# Mutating a nanobody against the chaperone NapD

The target was the alphaproteobacterial chaperone NapD: MPDPERAAAEPLGVISSLVVQARPERLAEIVDAIQARSDAEIAAMDPVGKLVVVLETASDRGLADATDALAALPGVLSVALVYHHSEPRAEGQAGLSPDWRAPR

The starting nanobody, numbered sequentially: QVQLQESGGGLVQPGGSLRLSCAASGRTDSTYFMGWFRQAPGKGREFVASILWSSGFTDYTDSVKGRFTISRDNAKNTMYLQMNNLKPEDTATYYCARGELWRRHLTEEDVDHWGQGTQVTVSS

Predicted starting complex, target first:
Amino acid sequence: MPDPERAAAEPLGVISSLVVQARPERLAEIVDAIQARSDAEIAAMDPVGKLVVVLETASDRGLADATDALAALPGVLSVALVYHHSEPRAEGQAGLSPDWRAPR
Amino acid sequence: QVQLQESGGGLVQPGGSLRLSCAASGRTDSTYFMGWFRQAPGKGREFVASILWSSGFTDYTDSVKGRFTISRDNAKNTMYLQMNNLKPEDTATYYCARGELWRRHLTEEDVDHWGQGTQVTVSS
Repeated sequence: MPDPERAAAEPLGVISSLVVQARPERLAEIVDAIQARSDAEIAAMDPVGKLVVVLETASDRGLADATDALAALPGVLSVALVYHHSEPRAEGQAGLSPDWRAPR
Repeated sequence: QVQLQESGGGLVQPGGSLRLSCAASGRTDSTYFMGWFRQAPGKGREFVASILWSSGFTDYTDSVKGRFTISRDNAKNTMYLQMNNLKPEDTATYYCARGELWRRHLTEEDVDHWGQGTQVTVSS
């Protein structure tokens, strides 16, 4: 469990999208495990066991650790990194909201 | 093949509660999520809540979190929306919805089948 007073030093570091392939009959447990993580959000799912998971971790090492944890869940067949963006500091999202893609 | 039948709408005072039901008939391997959208007069249909049929995963629009609870009863092939602490801005026609592919921030373009709607009116 994260200690609330220990969270103060973390900048936004690494935002990643993973494709998780899972056995469909195990999806309920896998979804619960992902939802229990504070660093993960499920962005999409389909009925054949494909999930898109967005991770927000402090570092590339954190990403690797989270990826390994997801790959170890019973019923997960593979985890593949499909998008990776490192943000050294969140200083107003330079270049993220020109007129072409506003929402956020 | 899939038909969706809503029920449970009505007139309620602010702070009150209603429980909507959506009975689904027919079944396909392509039904992955069900959910509720609502439409106020003069506006488009907006997402309220969704549930993934196999996993039970739920998602809610921010304005209803903590007040609305979506659930399902697999034996009855029925989805529910428990609405508590209702506010005048919840007044709308509520539609049952289903689709094959779920994503966060659902819109009406993500929905493959709609019910006919049930009216919820919150008024003193």

All structures and binding outcomes described here were predicted computationally rather than measured.

## S54T

The nanobody mutation S54T, in CDR2, left predicted affinity essentially unchanged. Serine had only grazed target L27, and threonine made no lasting contact, suggesting that this position contributed little. The starting sequence remained the template, the best design so far and the basis for the next mutation.

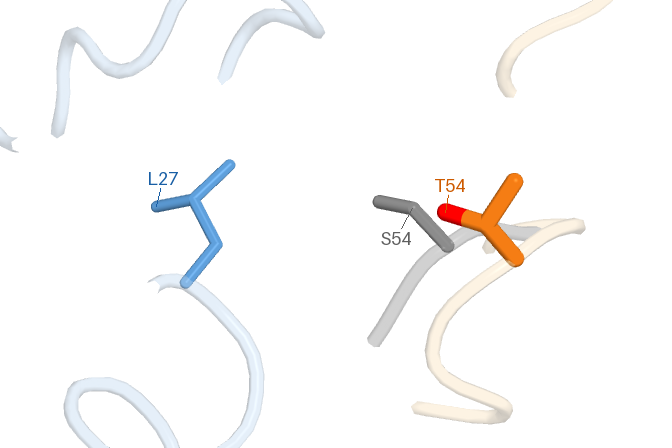
S54T beside target L27, with the old side chain in gray, the new one in orange and the target in blue. Only one of the repeated predictions is pictured each time, with dashes for its possible hydrogen bonds; the text counts only contacts that most of the models share.

## G56S

G56S, also in CDR2, was computed to be favorable. Glycine had made no steady contact, whereas serine lightly touched target D32. A small hydroxyl-bearing side chain is a natural partner for a carboxylate, which may explain the gain. This design became the template.

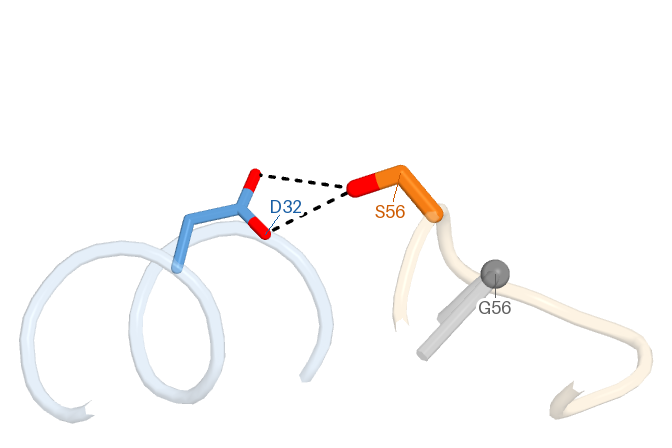
G56S beside target D32.

## Y32I and R104L

Combining Y32I in CDR1 with R104L in CDR3 gave a poorer predicted binder. Y32 had rested against target L27 and P47, while isoleucine met M45, D46 and P47.

R104 had formed a salt bridge with target E41 and a hydrogen bond to the I42 backbone. Leucine still touched E41 and kept the main-chain hydrogen bond with A43, but its hydrocarbon side chain could supply neither of the other bonds. Nanobody F57 also lost contact with target I42. The missing polar interactions were a plausible cause, although neither mutation was tested alone. The template was kept.

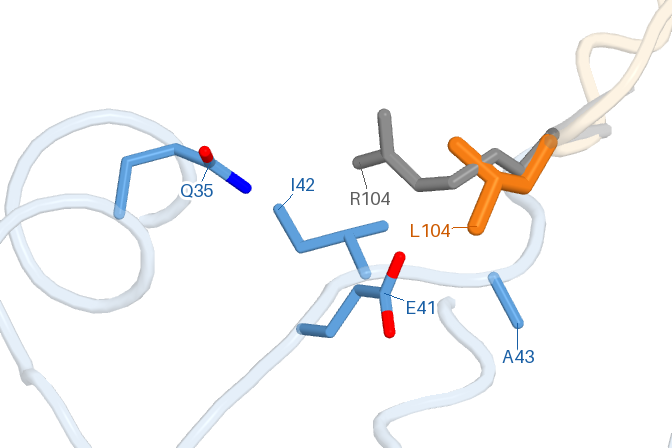
R104L with target Q35, E41, I42 and A43.

## S56Y and R104H

Predicted affinity fell with S56Y and R104H, and the pair was discarded. The complex could not be modelled reliably, so the new contacts were unknown. Tyrosine is much bulkier than the serine beside target D32, and histidine, shorter than arginine and mostly uncharged, would be a weak partner for target E41. Either change could have been responsible.

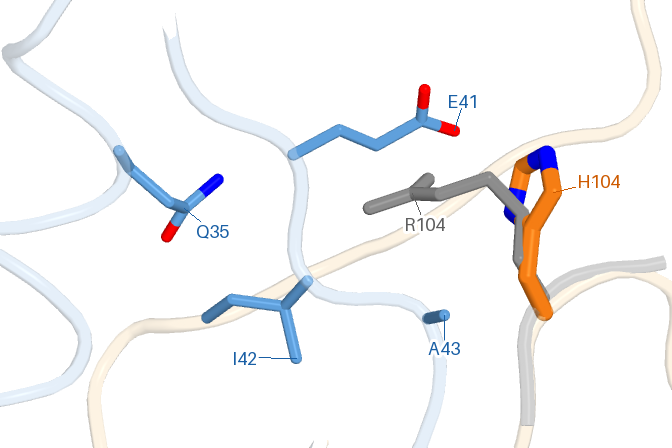
R104H with target Q35, E41, I42 and A43.

## F57G and R103G

The double mutation F57G and R103G was computed to be strongly unfavorable. In the template, the CDR2 residue F57 lay across target V31 and Q35 on a helix and I42 and M45 on a strand, while R103 in CDR3 leaned on A44. Glycine removed both side chains and probably loosened both loops. No dependable binding arrangement emerged, and the loss could not be assigned to one position.

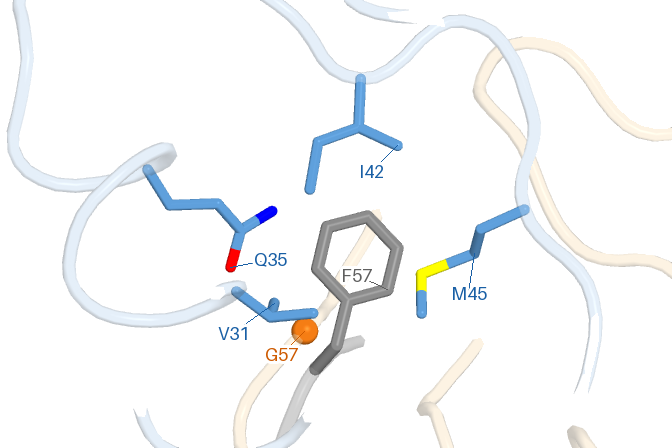
F57G with target V31, Q35, I42 and M45.

## F57S

On its own, F57S was expected to reduce affinity greatly, and the nanobody's placement became uncertain. A small polar side chain presumably could not cover the largely nonpolar patch around target V31, I42 and M45. Changing this position was thus sufficient for a large predicted loss.

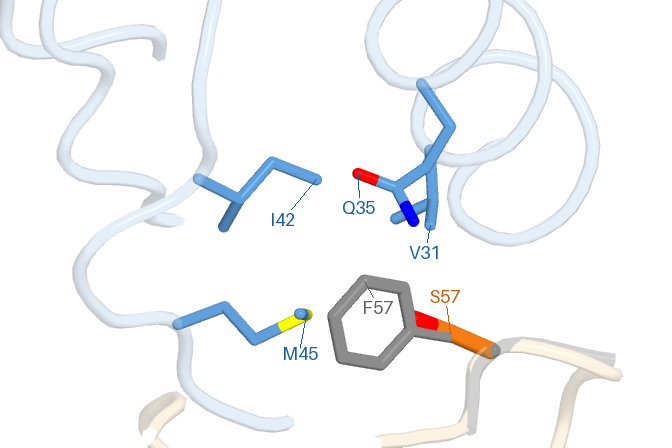
F57S overlaid on the template's pose, with target V31, Q35, I42 and M45.

## F57R

F57R likewise gave a much poorer predicted binder, with no trustworthy model of the complex. Arginine is large, but also flexible and charged. Size alone therefore seemed insufficient to replace the phenyl ring against target V31 and M45.

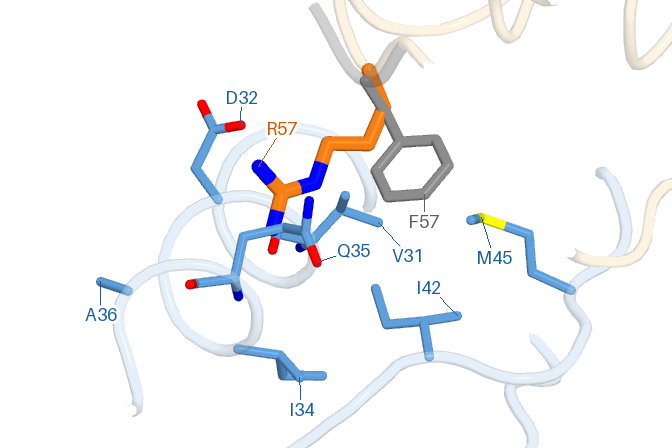
F57R overlaid on the template's pose, with nearby target residues including V31, D32, Q35, I42 and M45.

## W102F

In CDR3, W102F lowered predicted affinity. Tryptophan had stretched along target I42, A43, A44 and M45, its backbone hydrogen-bonded to that of M45. Phenylalanine kept the aromatic character but offered less surface, possibly too little to cover this strand. Its own contacts could not be established.

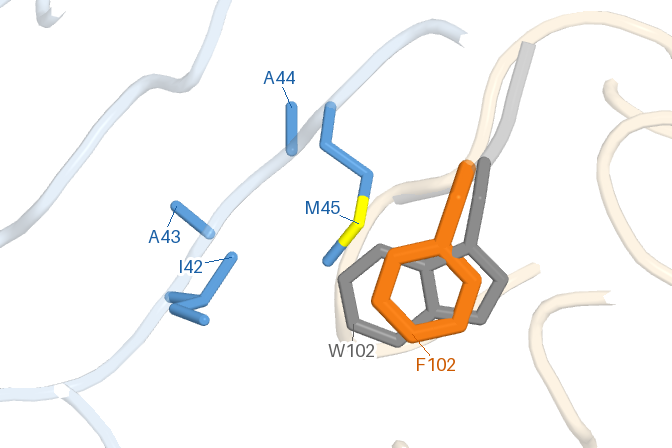
W102F with target I42, A43, A44 and M45.

## F57N

Back in CDR2, F57N was computed to be unfavorable, though less severely than serine or arginine. A polar amide seemed another poor match for the patch around target V31 and M45. Without a credible pose, the milder penalty remained unexplained.

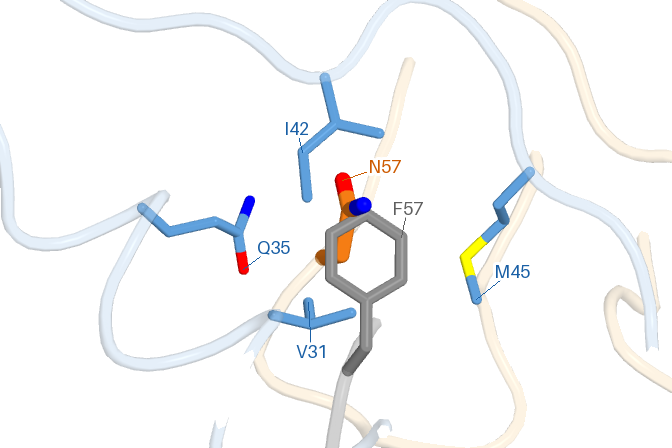
F57N with target V31, Q35, I42 and M45.

## W102D

Predicted affinity dropped sharply with W102D, and no binding mode stood out. Aspartate put a short, charged side chain where the indole had covered the nonpolar stretch from target I42 to M45. That it fared worse than phenylalanine suggested a need for hydrophobic surface here.

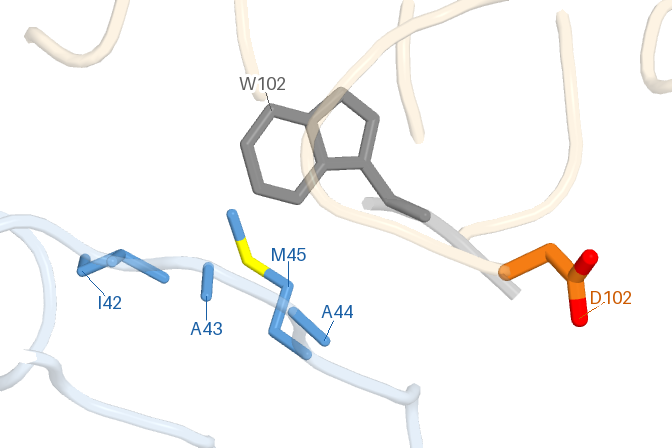
W102D with target I42, A43, A44 and M45.

## S56A and W102V

S56A together with W102V was expected to reduce affinity markedly, and the predicted arrangement was unreliable. Alanine removed the hydroxyl near target D32, and valine, although hydrophobic, is far smaller than tryptophan. The result fitted a need for a large ring at nanobody position 102, but S56A may have contributed. The template still carried only G56S.

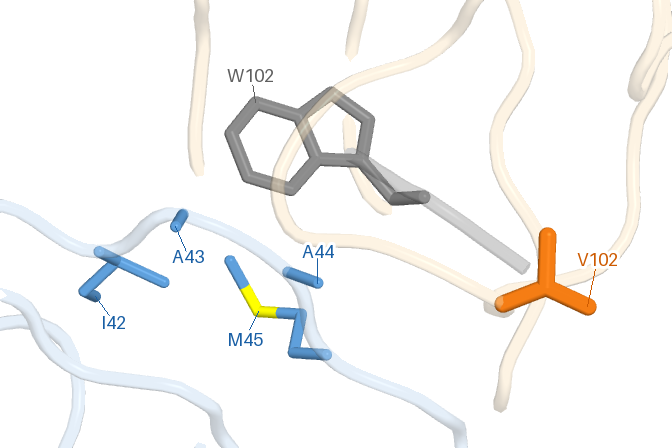
W102V overlaid on the template's pose, with target I42, A43, A44 and M45.

## T31L

The CDR1 mutation T31L produced a better predicted binder. Threonine had made no persistent contact, whereas leucine reached target L27 and P47. Both are nonpolar, so the longer side chain probably helped by burying more hydrophobic surface. T31L joined G56S in the template.

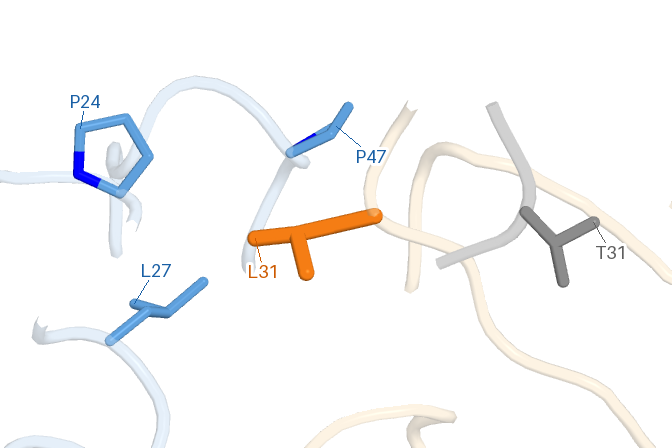
T31L with target P24, L27 and P47, the previous nanobody overlaid on the new pose.

## S55G and G99L

With S55G in CDR2 and G99L in CDR3, predicted affinity rose substantially. S55 had sat against target A28, while glycine only brushed A28 and D32. Position 99 had no steady target contact before or after.

The nanobody, however, shifted on the target. Its F33 gained contacts with target M45, D46 and P47, while its L52, F57 and E100 lost theirs with M45, I42 and P47, respectively. The benefit may have come indirectly, through altered loop shapes that brought F33 into play, but the two mutations were not separated. Both entered the template.

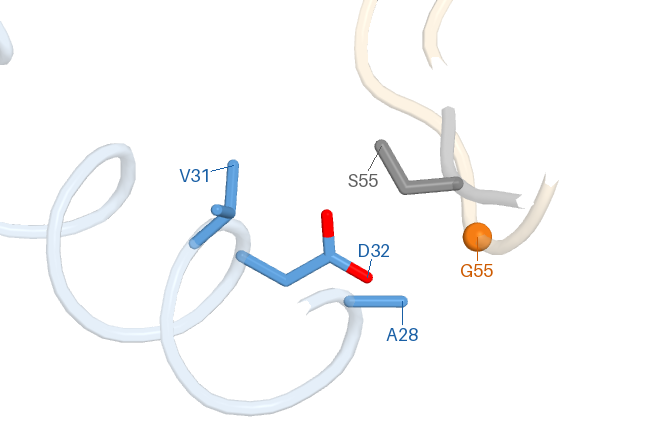
S55G with target A28, V31 and D32.

## F57L

On this template, F57L was computed to be unfavorable. Phenylalanine had contacted target V31, Q35 and M45, and leucine retained only Q35. Nanobody L52 moved from target A28 to M45, and W53 reached target L27, evidently without making up the loss. Together with the earlier substitutions, this suggested that position 57 needed the broad ring as well as hydrophobicity.

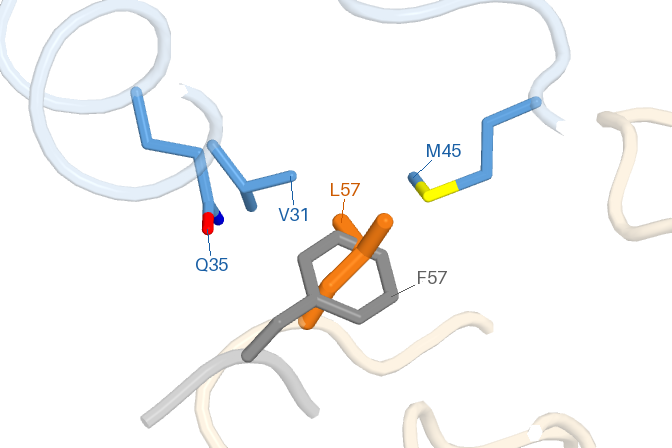
F57L with target V31, Q35 and M45.

## F57L and R103E

Pairing F57L with R103E gave a far poorer predicted binder. L57 again touched only target Q35. E103 kept arginine's contact with target A44, reached target W100 and formed a salt bridge with target R101, near the C terminus. The pose shifted, with nanobody L52 trading target A28 for M45 and W53 meeting L27 and A28.

Because F57L alone had cost less, R103E appeared to add to the penalty, for reasons the contacts did not reveal. A new salt bridge was no guarantee of higher predicted affinity, and the template was retained.

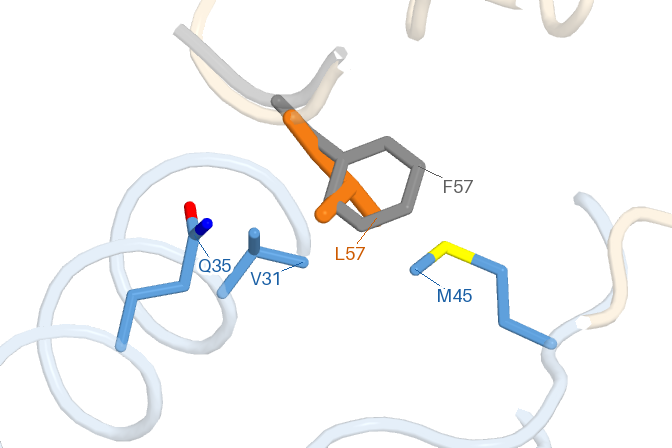
F57L with target V31, Q35 and M45, the previous nanobody overlaid on the new pose.

## F33L

F33L, in CDR1, was expected to reduce affinity severely. The ring had nestled against target M45, D46 and P47, but leucine held none of these contacts, and nanobody L52 also lost target A28. The smaller side chain apparently could not reach this surface, supporting a role for F33 in the earlier gain. The mutation was not kept.

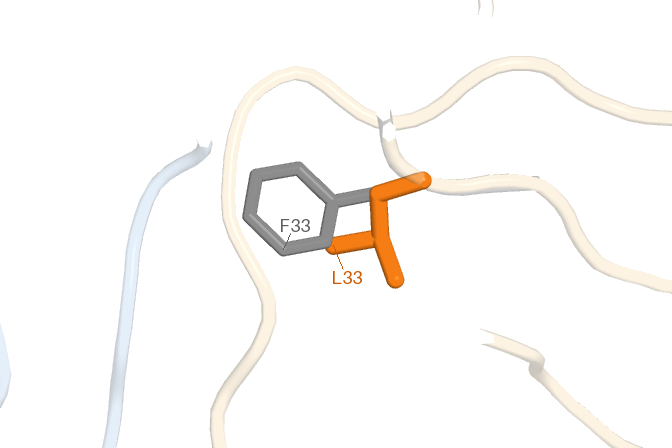
F33L, with the previous nanobody overlaid on the new pose and no target residue close enough to be drawn.

## The resulting nanobody

The best design carried T31L, S55G, G56S and G99L, and was a far better predicted binder than the starting nanobody.

Its sequence was: QVQLQESGGGLVQPGGSLRLSCAASGRTDSLYFMGWFRQAPGKGREFVASILWSGSFTDYTDSVKGRFTISRDNAKNTMYLQMNNLKPEDTATYYCARLELWRRHLTEEDVDHWGQGTQVTVSS

In its confidently modelled interface, S56 hydrogen-bonded to target D32, L52 lay against A28 and V31, Y32 against P47, and L101 against D46. L31 was no longer among the contacting residues, so its role in this pose was uncertain.

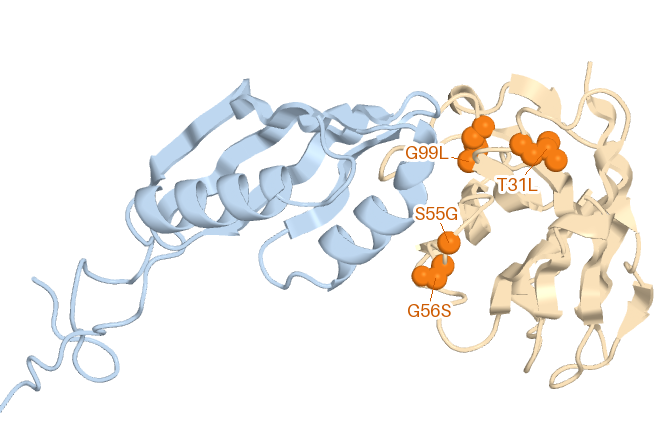
The final complex, with the target in pale blue, the nanobody in pale orange and the mutated side chains as orange spheres.

## What the predictions favored against NapD

The predictions favored aromatic side chains gathered around target M45: nanobody F33 against M45, D46 and P47, F57 against V31, Q35 and M45, and W102 along I42, A44 and M45. Every replacement tried at these positions lowered predicted affinity, even conservative ones.

Polar interactions complemented this core. The backbones of nanobody W102 and R104 bonded to target M45 and A43, and the long, positive R104 side chain engaged E41 and the I42 backbone. Arginine was also the safer choice at nanobody position 103, beside target A44, although neither arginine was mutated alone. A small hydroxyl at position 56 suited target D32, leucine was favored at 31, and G55 and L99 were favored as a pair.

The predictions argued against shrinking the aromatic residues, placing polar or charged groups at 57 or 102, and giving up the positive charge facing target E41.